# Redesigning a minibinder against ribonuclease VapC

The target is the bacterial ribonuclease VapC, and the binder is a helical protein of 93 residues.

Target sequence: MNKAVLDTDTLSAIMRQDTSAVENVRIYLTFHSRLTISIFTRYEILRGLAAKNATSQHAKFNDMCQSLDILPMTDDVIIRAASIYGELHKRGQLIGDADILIAATCLEQGYEIVTNNTSHFVRIEGLTVHNWLTS

Starting binder sequence: SFRDELRKALYVVVLLALIRLLNGVDDDYDVVEVLFVKSLGSPPSSSILSRLFALVKSVASFLKRRHRAGDSSRSFDDIVDKFADKFDDDDDD

Modelled complex:
């Protein structure tokens, strides 16, 4: 099983202890030391906690993040994300910026993607897509 | 080696215990125990199994105390190694 980045919805399902998501976590961790997310997923969750003033959950989420590999949003990631945007725009198949940024992170660092929004990510060439919520 | 399998299984235990703490769930770790055993490559003996279950409870208690104290001085890897070492130290039970 190859290294993969979890999108925000997949990490959220793991945090809700979704049975399928948790079993896939167990299997993945027999091959790899840690789960991996983009720094953008960390931002998306933190902004939601900030919006509802969830100070206790914020502290607990930061503790959980110490158990994760968190991939940075480098300039090379931004350059690739802009290229993906342009290609999808030309084809009339544009997807949201969050999905493009996460996909660019995966492609730049040689990761696959785990998402329940498979119809969006399959539009991106060179990206292998998994779904941990449909097993 | 068994130590490597134990370390990988403890990553699962620590992660699930953190998720339970995040959700405010602090009891009945039977599911975590089942997944811990499933993460090992070989089925353990009954004496090893009871020690593994005790280890899950130790992890849960440690993480709860760490959270209440606001202590983040140990990395995730350090926590996993702490409990792997604890299991080895208790080996003659």

Every complex described here is a computer model, and every binding outcome is a prediction drawn from such models, not a measurement.

In the starting design, the binder's helix 1 lays V12, L15, L16, I19 and L22 along a largely nonpolar surface that includes target M15, V22, L29, L35 and M64. Helix 2 sits by target E23 and R26, helix 3 by target K60 and D63, and helix 4 by target R34 and S67. Each mutant is made from the running best, initially this design, and compared with it. All changes are to the binder.

## L21A and K38F

Binder L21 hydrogen-bonds through its backbone to target K60. Binder K38 forms a salt bridge with target E23 and lies against the similarly charged R26, which also hydrogen-bonds to its backbone.

Predicted binding is weaker, and the mutant cannot be placed reliably on the target. Phenylalanine cannot form the salt bridge, a plausible cost, although the shorter side chain at 21 may contribute. Both changes are dropped.

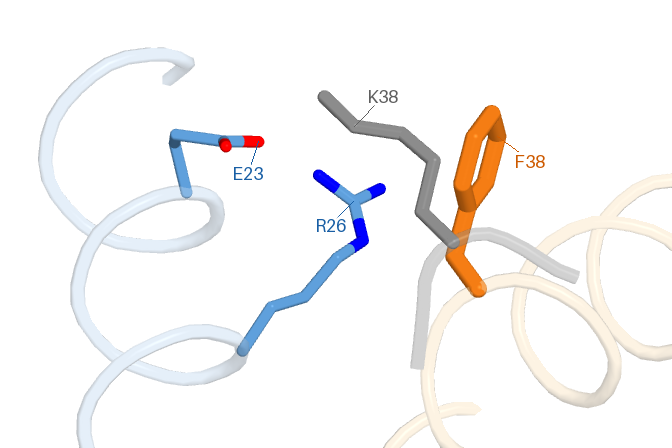
K38F is shown beside target E23 and R26, with the old side chain gray, the new one orange and target residues blue. Here and below, any dashes link polar atoms that lie close in one sampled model; some don't hold up in repeat predictions, and the text doesn't count them.

## L15A and F76L

Binder L15 rests against target L35, and binder F76 against target S67.

The pair ranks far worse and is set aside, with no dependable model of its complex. Both changes shrink a hydrophobic side chain, so a loss of buried surface is a reasonable guess.

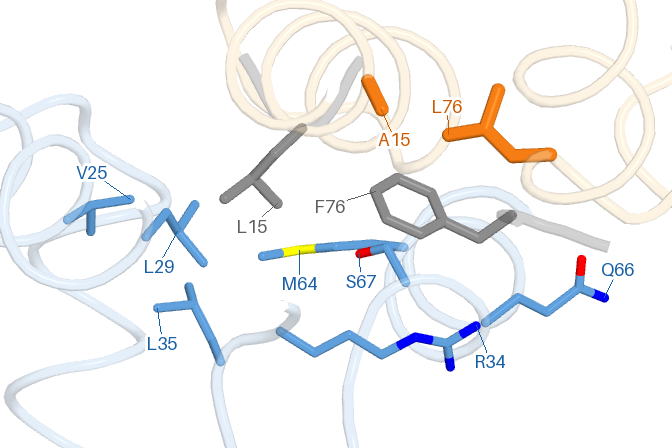
L15A and F76L are overlaid on the earlier pose, near target L29, R34, L35 and S67.

## K38H and R74Y

Binder K38 pairs with target E23, while binder R74, in a loop, only grazes target Q66.

These changes are expected to hurt and are not kept. The binding geometry is uncertain, but histidine is shorter than lysine and mostly neutral, so it probably replaces the salt bridge poorly.

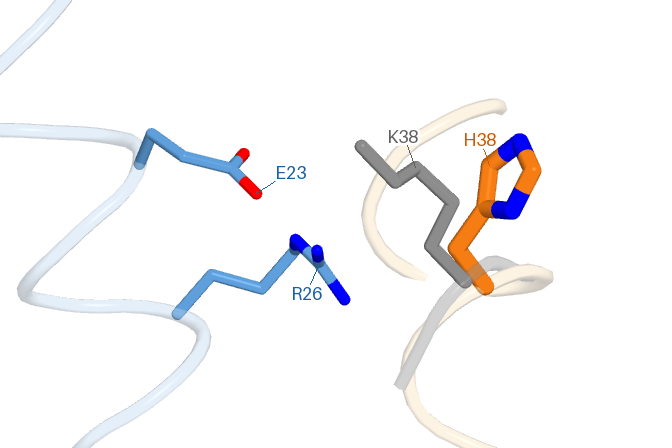
K38H is shown with target E23 and R26.

## K8R and R66E

Binder K8 donates a hydrogen bond to the backbone of target T30, and binder R66 forms a salt bridge with target D63.

Predicted affinity falls, so the starting design remains the running best. No trustworthy placement emerges. K8R preserves charge, whereas R66E would put an acid beside an acid, making it the likelier culprit, though neither is tested alone.

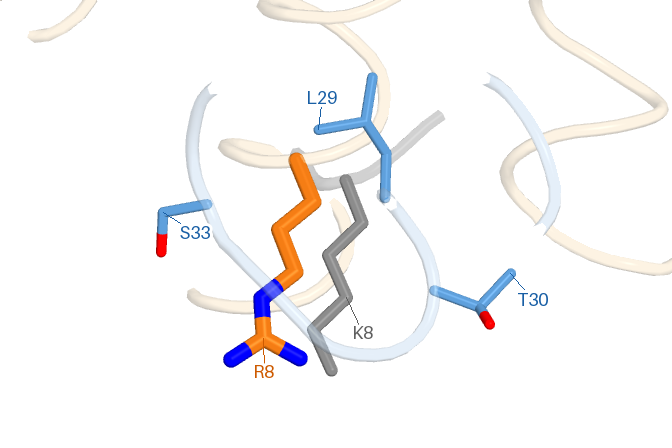
K8R is shown with target L29, T30 and S33.

## Y11I and D77E

Binder Y11 makes only glancing contact with target S33. Binder D77 forms a salt bridge with target R34.

The mutant ranks better and becomes the running best. I11 nestles against target L29 and S33, and E77 retains the salt bridge. Binder V12 gains contact with target R26, while binder I19 loses target I14 and M64. Isoleucine may suit the nonpolar L29 better than tyrosine does, but the longer acid could share the credit.

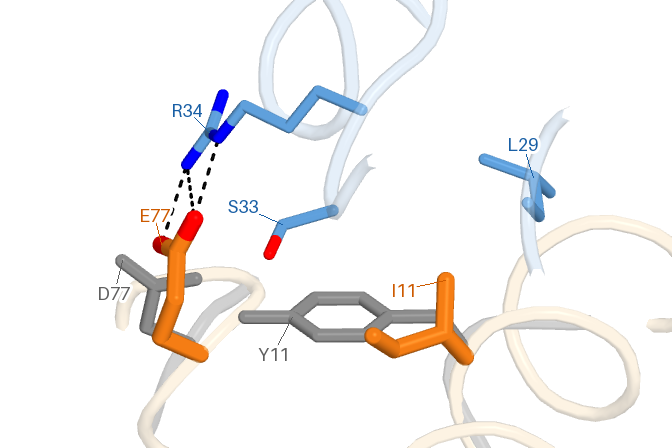
Y11I and D77E are shown with target L29, S33 and R34.

## L22F

In the running best, binder L22 sits among target M15, Q57, K60 and F61.

This single change is predicted to strengthen binding and is carried forward. F22 keeps those neighbors and also reaches target M64. Binder I19 regains M64, and binder L21 settles against target K60. The ring probably fills this largely hydrophobic pocket more completely than leucine.

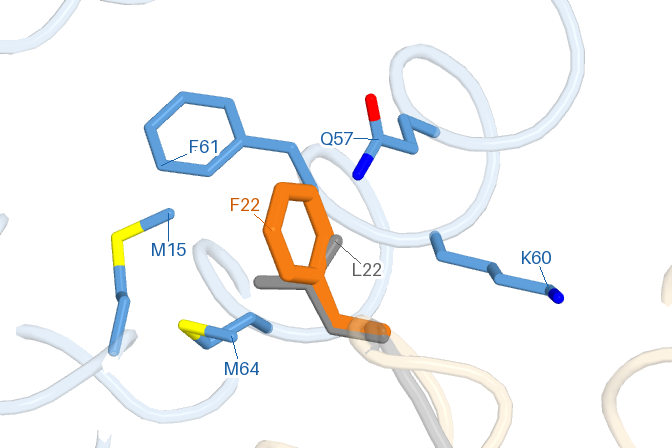
L22F is shown among target M15, Q57, K60, F61 and M64.

## I19E and N23P

Binder I19 touches target M15, Q17 and M64. Binder N23 hydrogen-bonds to the backbone of target M15.

Predicted binding is far weaker, the pose is unresolved, and the mutant is discarded. Either change could be responsible: glutamate brings charge between two methionines, while proline removes the hydrogen-bonding side chain and may distort the end of helix 1.

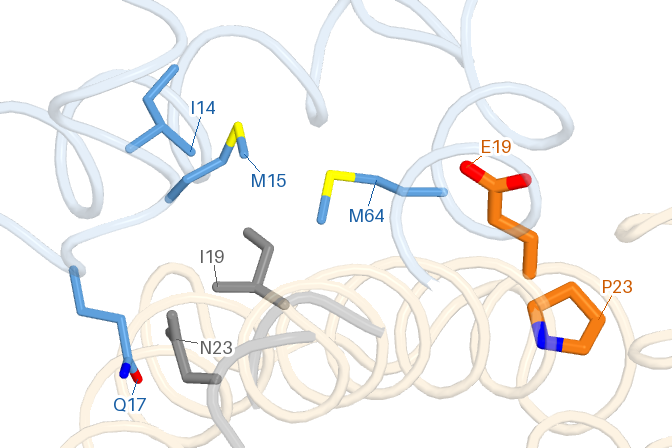
I19E and N23P are overlaid on the earlier pose, near target I14, M15, Q17 and M64.

## H67W and F76S

Binder H67 now lies against target A59 and K60 and hydrogen-bonds to D63. Binder F76 covers target R34 and S67.

Predicted affinity falls sharply, leaving the running best unchanged. Without a reliable complex, the cause is open. Tryptophan may crowd its site, and serine gives up the ring at 76, as leucine did in another mutant that fared badly.

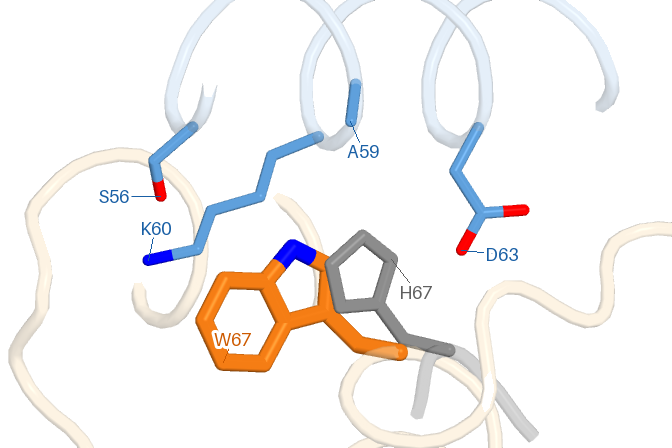
H67W is shown with target S56, A59, K60 and D63.

## I19N and L21Q

Binder I19 contacts target M15, Q17 and M64, and binder L21 meets target K60 through both packing and a backbone hydrogen bond.

This mutant ranks far worse and is dropped; how it would sit is unclear. Polar amides are costly to bury without hydrogen-bond partners, which may explain why they substitute poorly for these hydrocarbon side chains.

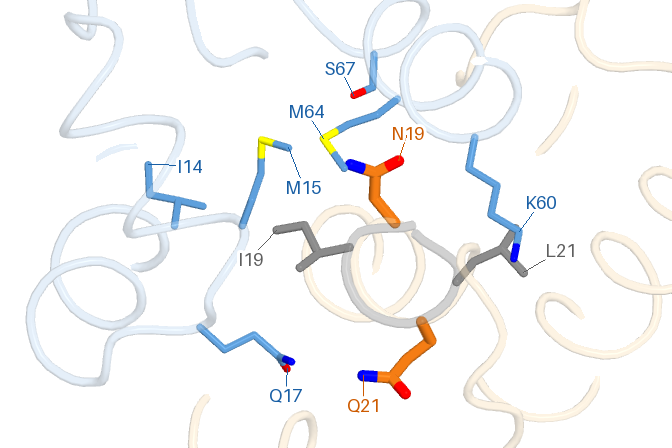
I19N and L21Q are overlaid on the earlier pose, near target M15, Q17, K60 and M64.

## I19Y and K38Y

Tyrosine replaces both binder I19, beside target M15 and M64, and binder K38, the partner of target E23.

The pair is predicted to weaken binding greatly, yields no credible pose, and is rejected. Tyrosine may be too bulky at 19. Every ring tried at 38 also removes a dependable positive charge, although each comes with a second change.

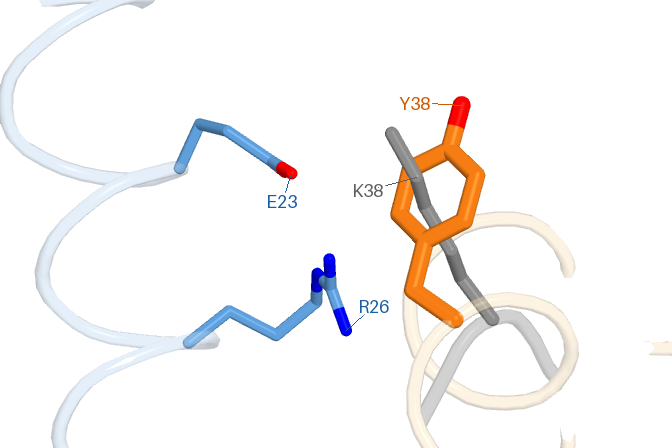
K38Y is overlaid on the earlier pose beside target E23 and R26.

## V25D and S72Y

Both binder residues lie in loops. V25 has no lasting contact with the target, and S72 just brushes target Q66.

Predicted binding is stronger, making this the running best. D25 hydrogen-bonds to target Q17, and Y72 leans against target D63. Binder F22 additionally reaches target L49, while binder R66 loses a hydrogen bond to target Q66. The gain plausibly comes from engaging the polar rim with previously underused positions.

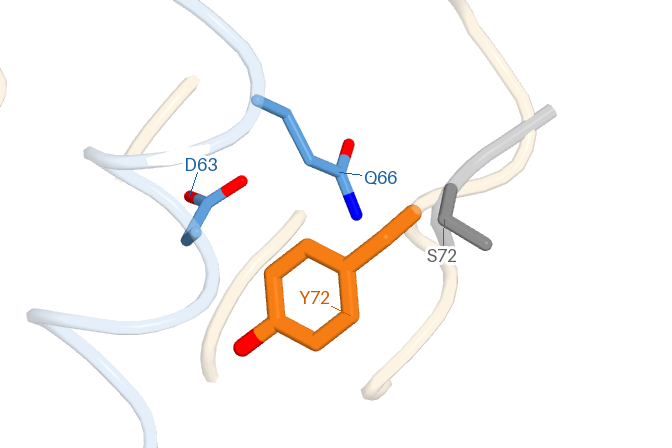
S72Y is shown with target D63 and Q66.

## I11D and F22V

Binder I11 touches target L29 and S33. Binder F22 occupies the pocket formed by target M15, L49, Q57, K60, F61 and M64.

The changes are expected to hurt severely and are not retained. The complex is poorly defined, but valine would likely leave the pocket underfilled, and aspartate would set a charge against leucine.

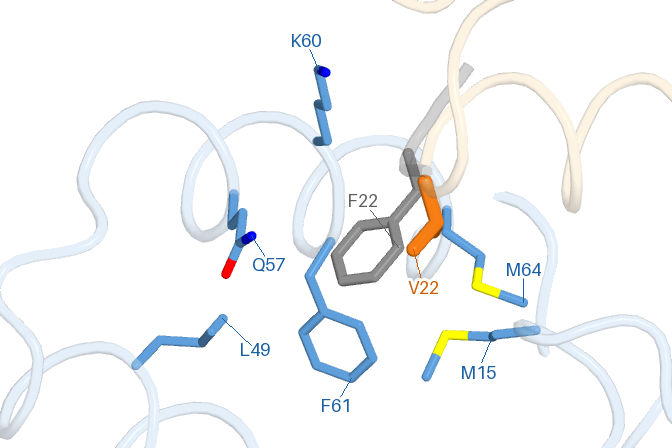
F22V is shown among target M15, L49, Q57, K60, F61 and M64.

## L15F and I19V

Binder L15 contacts target L35, and binder I19, a helical turn away, contacts target M15, Q17 and M64.

Predicted affinity rises, and both changes join the running best. F15 spans target I14, V25 and L35, while V19 keeps isoleucine's partners. Binder R66 recovers its hydrogen bond to target Q66. The ring probably buries more nonpolar surface, and valine, still branched and hydrophobic, may leave it room.

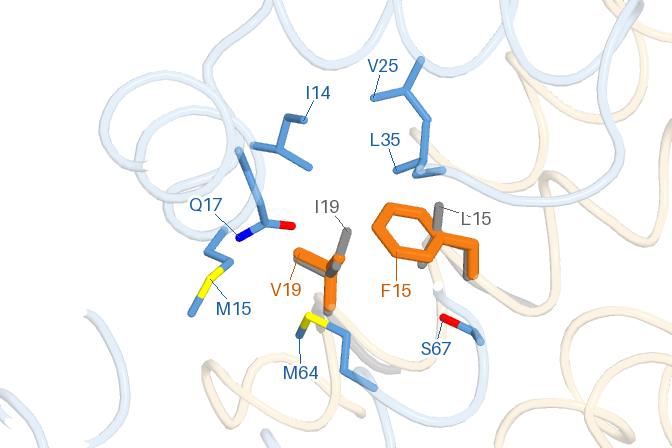
L15F and I19V are shown with target I14, M15, Q17, V25, L35 and M64.

## L18R and D92N

Binder L18 lies against target D63. Binder D92, near the chain's end, makes no persistent target contact.

The mutant ranks worse and is left behind. R18 keeps the packing and adds a salt bridge to target D63, while N92 stays uninvolved. These contacts do not explain the decline, a reminder that an extra salt bridge need not improve a design.

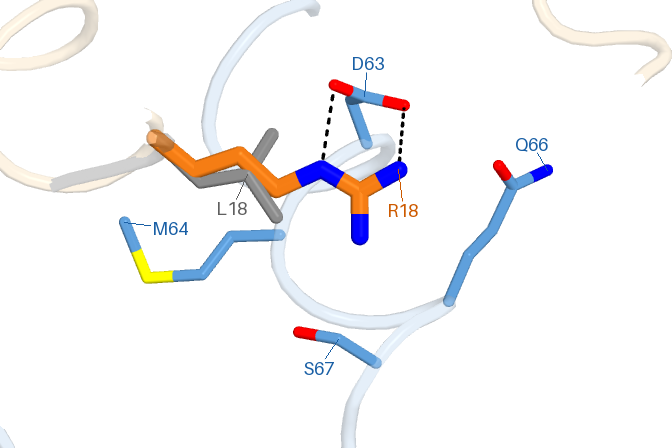
L18R is shown with target D63, M64, Q66 and S67.

## V19W and S39R

Binder V19 sits against target M15, Q17 and M64, and binder S39 skims target R26.

Predicted binding is much weaker, with no settled placement, so the running best stands. Tryptophan probably overfills position 19, as tyrosine may have done. Arginine at 39 could also repel target R26.

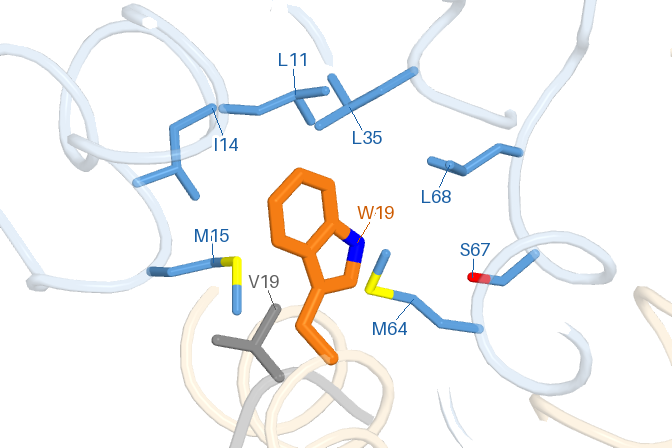
V19W is shown among target L11, I14, M15, L35, M64 and L68.

## L18Y and R20K

Binder L18 touches target D63, and binder R20 hydrogen-bonds to target Q17.

Predicted binding is about the same, and the changes are not adopted. Y18 extends across target D63, M64 and S67, while K20 keeps the hydrogen bond and rests against Q17. Binder H67 gains contacts with target A59 and D63, but binder R66 loses its salt bridge to D63. Gains and losses may simply cancel.

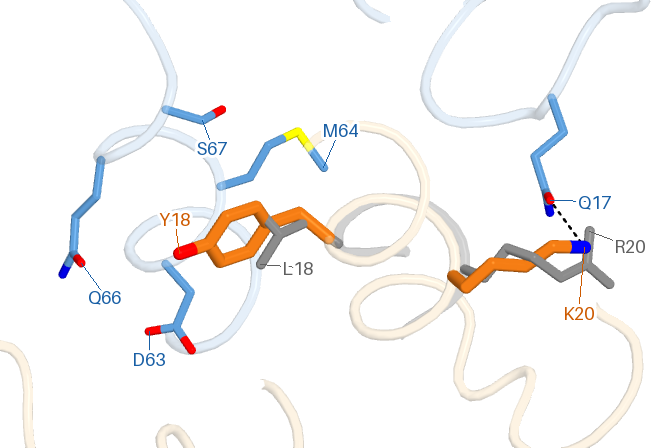
L18Y and R20K are shown with target Q17, D63, M64, Q66 and S67.

## The final design

The best design carries Y11I, L15F, I19V, L22F, V25D, S72Y and D77E. It ranks far better than the start, and its interface is predicted with confidence.

Final binder sequence: SFRDELRKALIVVVFLALVRLFNGDDDDYDVVEVLFVKSLGSPPSSSILSRLFALVKSVASFLKRRHRAGDYSRSFEDIVDKFADKFDDDDDD

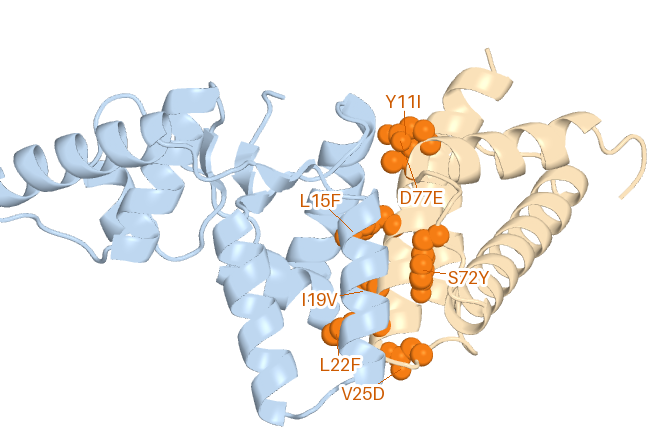
The whole final complex shows the target in pale blue, the binder in pale orange and side chains that differ from the start as orange spheres.

## What this target wants

The predictions favor a hydrophobic face on binder helix 1, sized position by position. They favor isoleucine at 11 against target L29, phenylalanine at 15 against target I14, V25 and L35, and a compact branched residue at 19 beside target M15 and M64. Phenylalanine at 22, in the pocket lined by target M15, L49, F61 and M64, has the clearest support, since only that change is tested alone. Binder V12, L16 and L21 complete the face.

Around it, the models favor complementary charges: binder K38 with target E23, binder R66 with target D63, and an acid at 77 with target R34. Binder R20 and D25 hydrogen-bond to target Q17, and binder N23 to the backbone of target M15. Rings at 72 and 76 cover target D63 and the R34–S67 patch, respectively.

With the caution that paired changes share the blame, the predictions disfavor small side chains at 15, 22 and 76, polar or bulky ones at 19, acids at 11 and 66, proline at 23, and rings at 38. Neither arginine nor tyrosine at 18 brings a predicted gain, despite making more contacts.